Biochemist: The target is an N-acetyltransferase from Bacteroidota: MIRSFQKEDTGQLLEIYNHYVKTSISTLDIDEVNLETFSKEMERIASRYPFIVYTKGKQVLAYAYVNLWKAKQGYDKTVESTVYIHESLVGQGIGTLMYRHLNKILKTKGYQCVIACLSLPNAISVALHEKIGFNKVAHFPGIAVKFDKKIDVGYWQLDIV

The starting design is a 63-residue minibinder: VDEEPSPSELLMMRLNDELSEAKESGASGARIRRLRALIKLLDDMGDAADRDPEAFRRRAAAI

Predicted structure:
Amino acid sequence: MIRSFQKEDTGQLLEIYNHYVKTSISTLDIDEVNLETFSKEMERIASRYPFIVYTKGKQVLAYAYVNLWKAKQGYDKTVESTVYIHESLVGQGIGTLMYRHLNKILKTKGYQCVIACLSLPNAISVALHEKIGFNKVAHFPGIAVKFDKKIDVGYWQLDIV
Amino acid sequence: VDEEPSPSELLMMRLNDELSEAKESGASGARIRRLRALIKLLDDMGDAADRDPEAFRRRAAAI
Repeated sequence: MIRSFQKEDTGQLLEIYNHYVKTSISTLDIDEVNLETFSKEMERIASRYPFIVYTKGKQVLAYAYVNLWKAKQGYDKTVESTVYIHESLVGQGIGTLMYRHLNKILKTKGYQCVIACLSLPNAISVALHEKIGFNKVAHFPGIAVKFDKKIDVGYWQLDIV
Repeated sequence: VDEEPSPSELLMMRLNDELSEAKESGASGARIRRLRALIKLLDDMGDAADRDPEAFRRRAAAI
């Protein structure tokens, strides 16, 4: 089932997120995030922007949202997207499902441009974004550090037609 | 309320549920491979599966 985020989902979203904090460069948070901090951020985003979850029964297995790109009014039709998939479901088309559904909502709300920020290397995330129709538009070599390694950051752009 | 799921989105969710159940029940490798192939086909077609359901059905039948 795809539905809007509810604050009761936050604990399960945090379990997904903190798994990636510990095990990957998919997020550049180094230390696990506590529930209070995570809840405040998720609720703030959901109050302003589309925020969807994928569920099976009571289990939340994926989430996706958009947030402010930049505050100046010229950016009002541009958003930055985030998608996280429970590790057990990676490679099963759930990322595509979430993005296609999210992008329909964004089009209806009048958004024109979506930016995704990807830590590199991440072949799975790059392939997902390019399948949706994003194109790479920027590359910042070595601007982050995680696991004692320099991490490149790339930006991908989708124009909503 | 957000957009309602399309027919292809509903089918993708159903196929993922079937795959999870098949894995948990120890279903045959052939059934698991067929479910994965259907998921991949639907994932590759995306919204085209809603615009031309017969094209999806024809390709699915070949799996």

Where do they meet?

Structural biologist: Along a target helix bearing T96, L97, R100, H101, K104 and I105. Around it lie the target's strand residues M1, I2, Y54 and K56, loop residues L89 and Q92, and K131 on another helix. All the structures and binding changes we discuss are computed predictions, not observations.

Biochemist: What does D43→N, in the binder's second helix, do to the predicted strength of the complex?

Structural biologist: Weakens it. D43 touches target G93, hydrogen-bonds to T96 and R100, and forms a salt bridge with K131. Losing the charge may be the cause, but the mutant cannot be placed reliably. D43 stays.

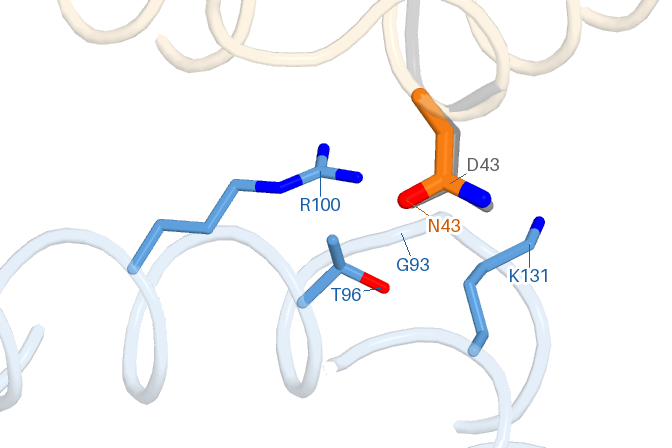
D43→N laid onto the earlier pose, with the old side chain gray, the new one orange, and target G93, T96, R100 and K131 blue. In every panel, a dashed line is a polar contact in that particular model; only those that persist from model to model count as bonds in the text.

Biochemist: Is predicted binding worse or better with E3→F?

Structural biologist: Better, so this becomes the baseline. In the binder's opening loop, glutamate touches target I105 and hydrogen-bonds to H101 and T108. Phenylalanine lies against K104, I105 and T108, whose nonpolar portions probably suit a ring. Elsewhere, binder D47 gains a salt bridge to target R100.

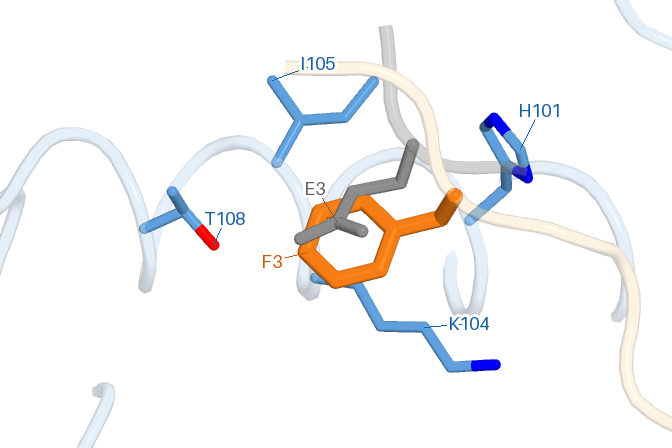
E3→F with target H101, K104, I105 and T108.

Biochemist: In the model, does D2→E tighten or loosen the complex?

Structural biologist: Neither. Both acids lack a lasting target contact from this loop position, and D2 stays.

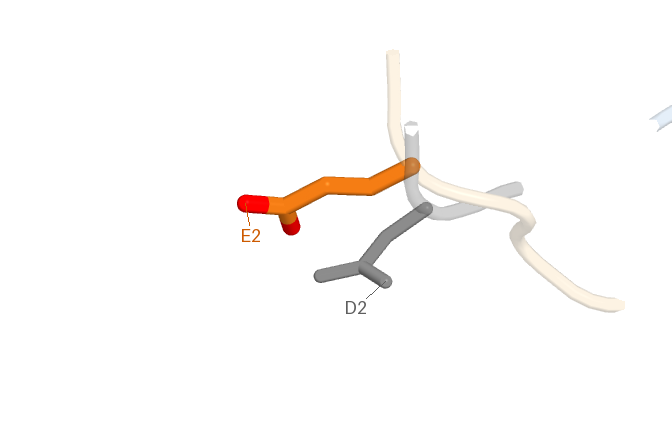
D2→E, with no target residue near enough to show.

Biochemist: What does D47→Q do to the modelled complex?

Structural biologist: Weakens it, so the baseline stands. A neutral amide cannot reproduce this third-helix salt bridge with target R100, a plausible cause, although the mutant's placement is uncertain.

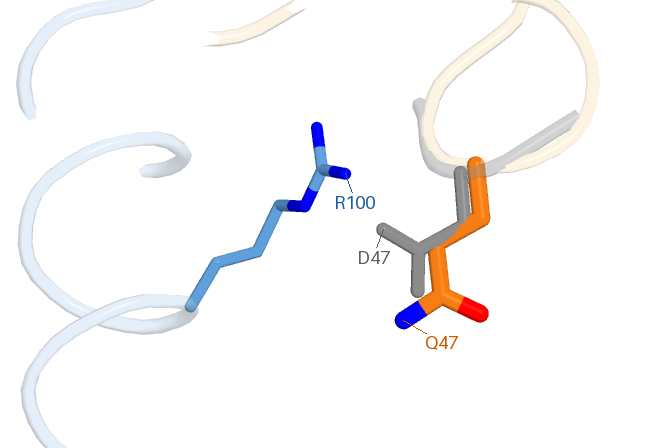
D47→Q with target R100.

Biochemist: Is binding expected to be worse or better with G46→E?

Structural biologist: Far worse, and the edit is dropped. Glycine, also in the third helix, only grazes target R100. Glutamate might seem a natural partner for arginine, but no dependable arrangement emerges to explain the loss.

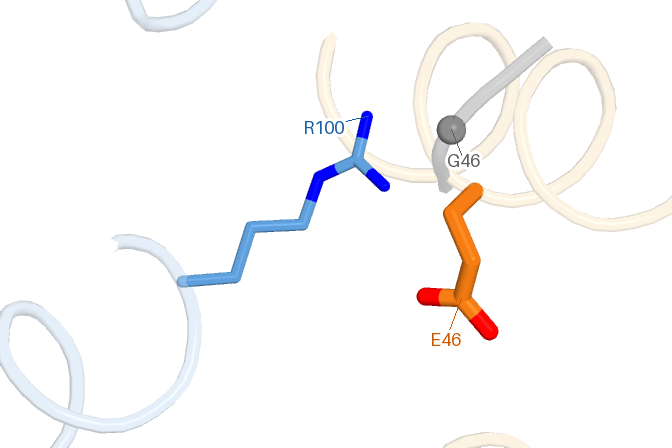
G46→E with target R100.

Biochemist: Does S20→A tighten or loosen the computed complex?

Structural biologist: It loosens it, so serine stays. This first-helix residue makes only marginal contact with target K56, and the mutant has no clear docking position, so the contacts offer little explanation.

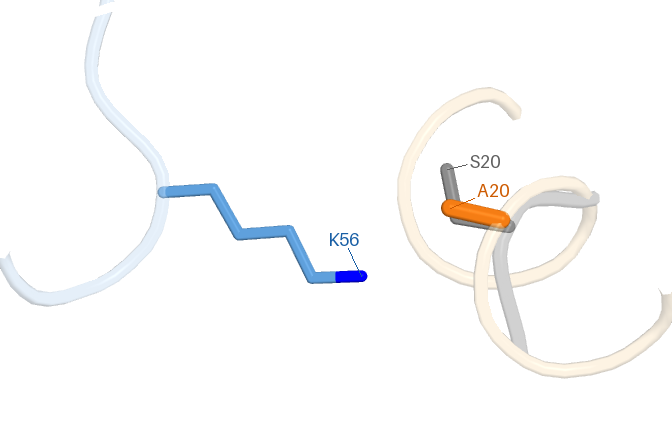
S20→A with target K56.

Biochemist: What does G46→W do to predicted binding?

Structural biologist: Strengthens it, giving a new baseline. Where glycine hardly reaches the target, tryptophan covers its T96, L97 and R100. Given the glutamate result, I infer that this patch favors a broad, mostly nonpolar surface over added length alone. Binder S20 also gains a hydrogen bond to target K56.

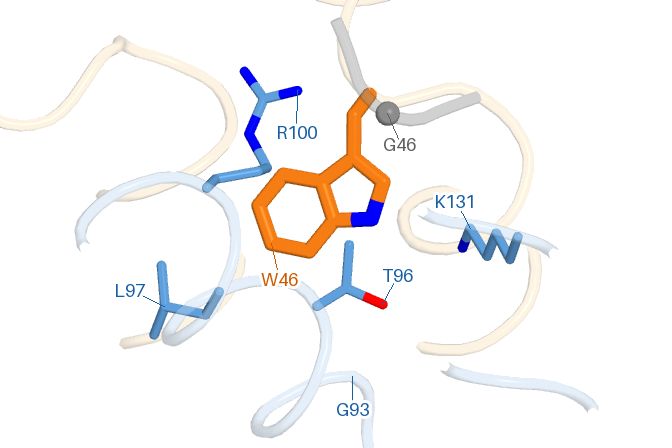
G46→W with target G93, T96, L97, R100 and K131.

Biochemist: Is modelled binding worse or better with F3→Y?

Structural biologist: Far worse, so F3 remains. Tyrosine adds just a hydroxyl to the ring resting on target K104, I105 and T108. That group may lack room or a polar partner, but the mutant's geometry is too uncertain to tell.

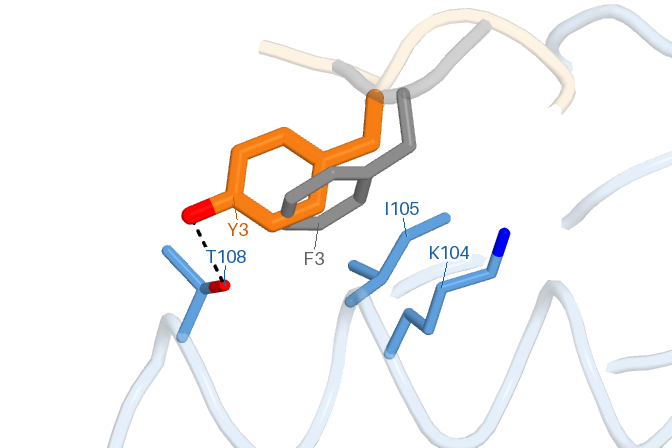
F3→Y with target K104, I105 and T108.

Biochemist: In the model, do E21→K and I39→S together tighten or loosen the complex?

Structural biologist: They loosen it greatly, and neither is kept. Binder E21 brushes target K56, while I39, in the second helix, rests on target Q92. Lysine could bring repulsion and serine could lose packing, but the mutant has no reliable pose and the effects cannot be separated.

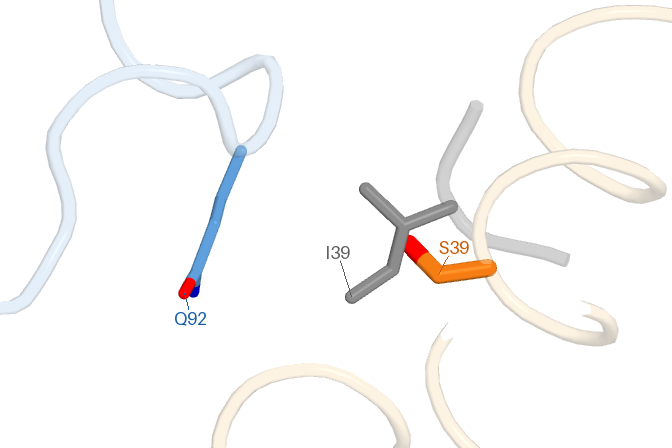
I39→S laid onto the earlier pose, with target Q92.

Biochemist: What does M13→I do to computed affinity?

Structural biologist: Nothing notable, so M13 stays. From the first helix, methionine contacts target M1, Y54 and L97, while isoleucine contacts M1, I2 and L97. This hydrophobic patch apparently accepts either shape.

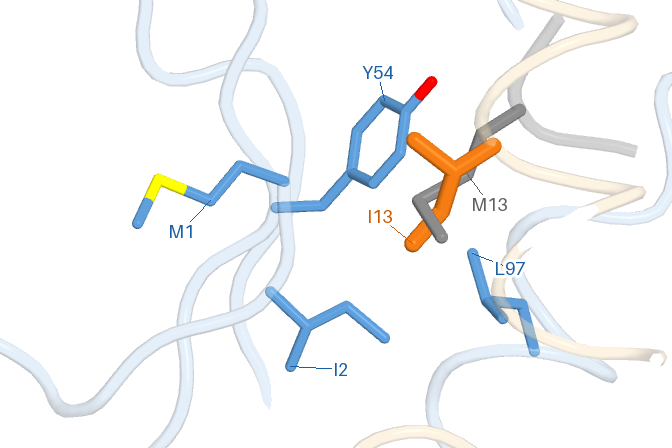
M13→I with target M1, I2, Y54 and L97.

Biochemist: Is predicted binding worse or better with W46→P?

Structural biologist: Far worse. Proline still meets target R100 but gives up T96 and L97. It covers less surface and, lacking a backbone amide hydrogen, may also disturb the binder's helix. The baseline keeps tryptophan.

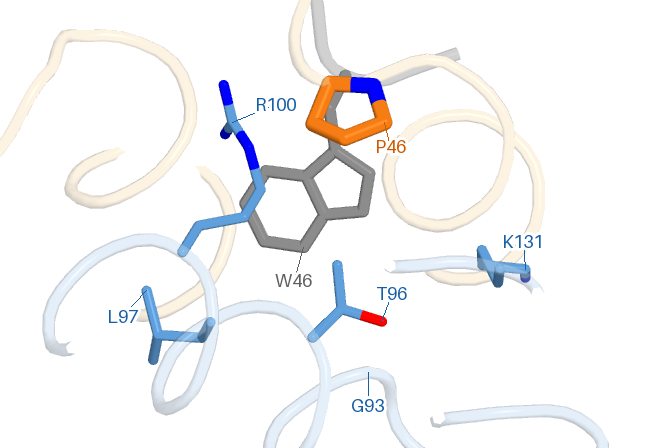
W46→P with target G93, T96, L97, R100 and K131.

Biochemist: Do V1→N and D17→W tighten or loosen the modelled complex?

Structural biologist: They loosen it sharply, and both are discarded. The binder's terminal valine skims target I105, and its first-helix D17 leans on target K56. Tryptophan might crowd that lysine, but the mutant cannot be positioned with confidence, and either edit could be responsible.

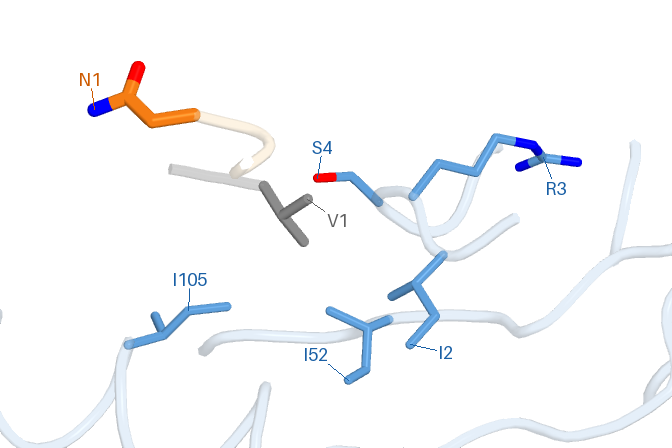
V1→N laid onto the earlier pose, with target I2, R3, S4, I52 and I105.

Biochemist: What does D47→A do to the complex's expected strength?

Structural biologist: Weakens it greatly, so D47 stays. Alanine touches target K131, but the salt bridge to target R100 disappears, as does binder E9's bridge to that arginine. Since glutamine also fares poorly here, the negative charge probably matters.

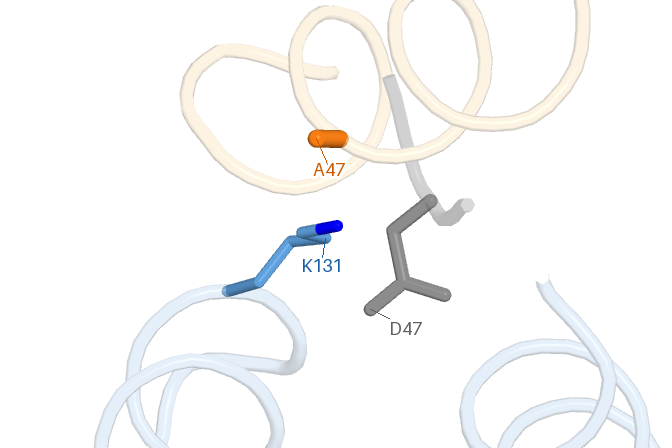
D47→A with target K131, the old binder laid onto the new pose.

Biochemist: Is computed binding worse or better with P5→L and S20→L?

Structural biologist: Better, and both enter the baseline. In the binder's loop, proline rests on target H101, whereas L5 only grazes H101 and I2. Binder L20 trades serine's hydrogen bond for packing against target K56, L61 and L89, and neighboring binder E21 gains a salt bridge to K56. That suggests a benefit around position 20, though neither edit is tested alone.

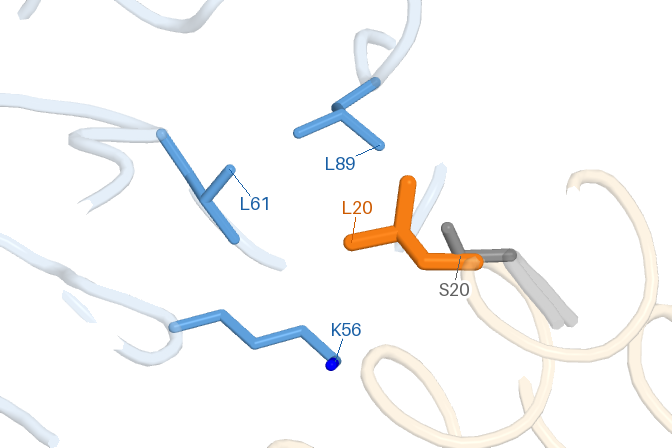
S20→L with target K56, L61 and L89.

Biochemist: In the model, does L20→Q tighten or loosen the complex?

Structural biologist: It loosens it greatly, so L20 remains. Glutamine keeps contact with target K56 but loses L61 and L89. Alongside the alanine mutant, this suggests that the position needs both nonpolar character and reach.

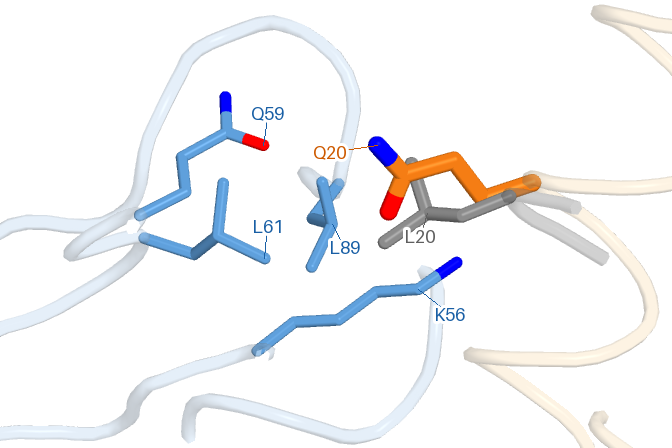
L20→Q with target K56, Q59, L61 and L89.

Biochemist: What does L19→F do to predicted affinity?

Structural biologist: Strengthens it, and this mutant becomes the baseline. From the first helix, leucine scarcely reaches target Q92, while phenylalanine lies against both L89 and Q92. The extra coverage seems to outweigh small losses, including a hydrogen bond from binder N16 to Q92.

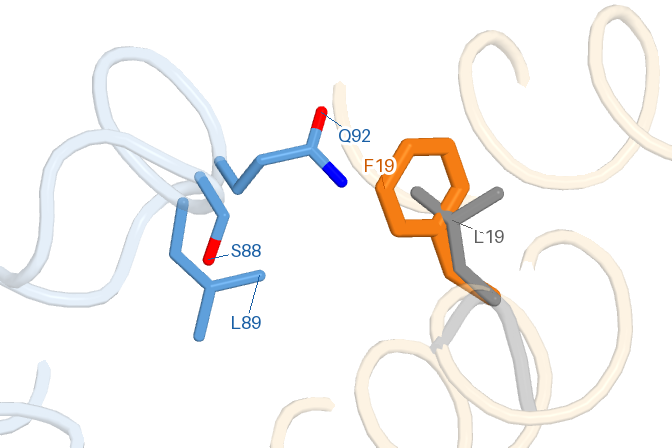
L19→F with target S88, L89 and Q92.

Biochemist: Is modelled binding worse or better with E9→L and D47→Y?

Structural biologist: Far worse, and neither carries forward. In the first helix, L9 retains contact with target L97 but loses glutamate's salt bridges to R100 and K104. Binder Y47 loses its own bridge to R100 and merely brushes target I132. Removing both acids from this basic patch is the likely cause, with each one's share unknown.

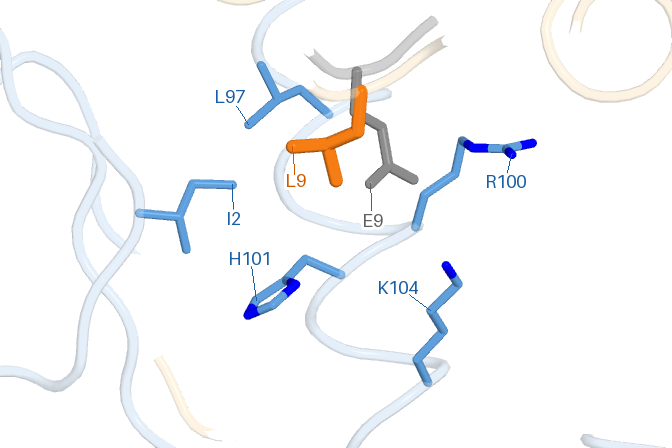
E9→L with target I2, L97, R100, H101 and K104.

Biochemist: On this baseline, does D2→E tighten or loosen the computed complex?

Structural biologist: Neither; it is essentially unchanged. Aspartate has no persistent partner, and the longer glutamate only just reaches target I2. D2 stays.

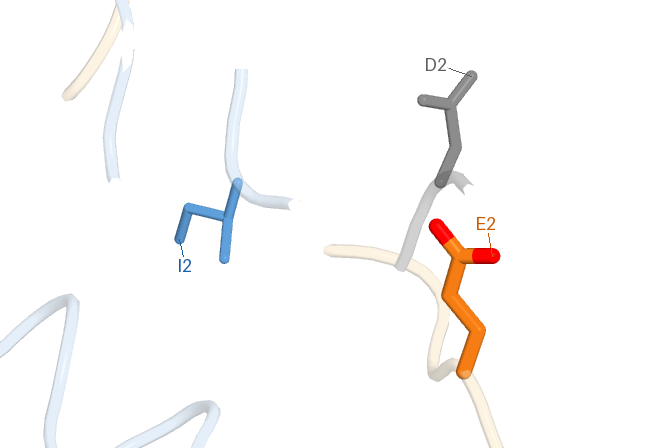
D2→E with target I2, the old binder laid onto the new pose.

Biochemist: What do E4→Q and E9→P do to predicted binding?

Structural biologist: Weaken it greatly, leaving the baseline as it is. The binder's loop residue E4 hardly meets target K104, while its E9 forms salt bridges with target R100 and K104. Proline removes that charge and may distort the helix, but with paired edits and no trustworthy placement, this is conjecture.

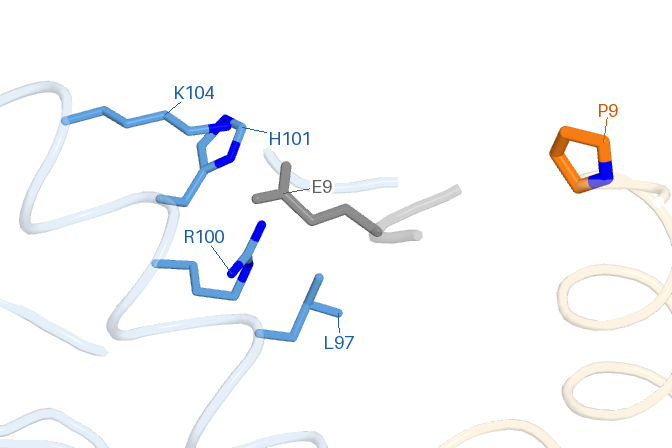
E9→P laid onto the earlier pose, with target L97, R100, H101 and K104.

Biochemist: Which design comes out best overall?

Structural biologist: The one combining E3→F, P5→L, L19→F, S20→L and G46→W. It is predicted to bind far better than the start, with a confidently modelled interface: VDFELSPSELLMMRLNDEFLEAKESGASGARIRRLRALIKLLDDMWDAADRDPEAFRRRAAAI

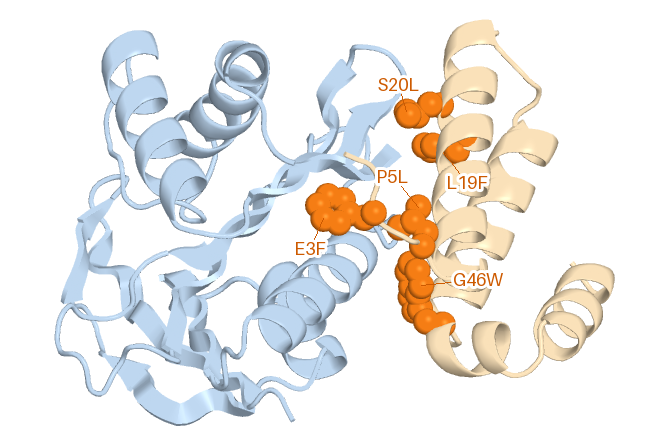
The whole final complex, with the target pale blue, the binder pale orange and side chains that differ from the start as orange spheres.

Biochemist: So what does this target want from a binder?

Structural biologist: The predictions favor acids facing its basic residues: binder E9 toward target R100 and K104, D43 toward target K131, and D47 toward target R100. Single edits support D43 and D47, whereas E9 changes only in double mutants.

They also favor substantial nonpolar side chains: phenylalanine at binder position 3 against target I105, tryptophan at 46 across target T96, L97 and R100, phenylalanine at 19 against target L89 and Q92, and leucine at 20 against target K56 and L89. Methionine or isoleucine serves at 13, and either acid at 2. Binder N16 hydrogen-bonds to the backbone of target Q92, and binder D50 pairs with target R100, though neither is tested.

By these predictions, avoid neutralizing binder positions 43 and 47, adding a hydroxyl to the ring at 3, putting glutamate or proline at 46, or making 20 small or polar.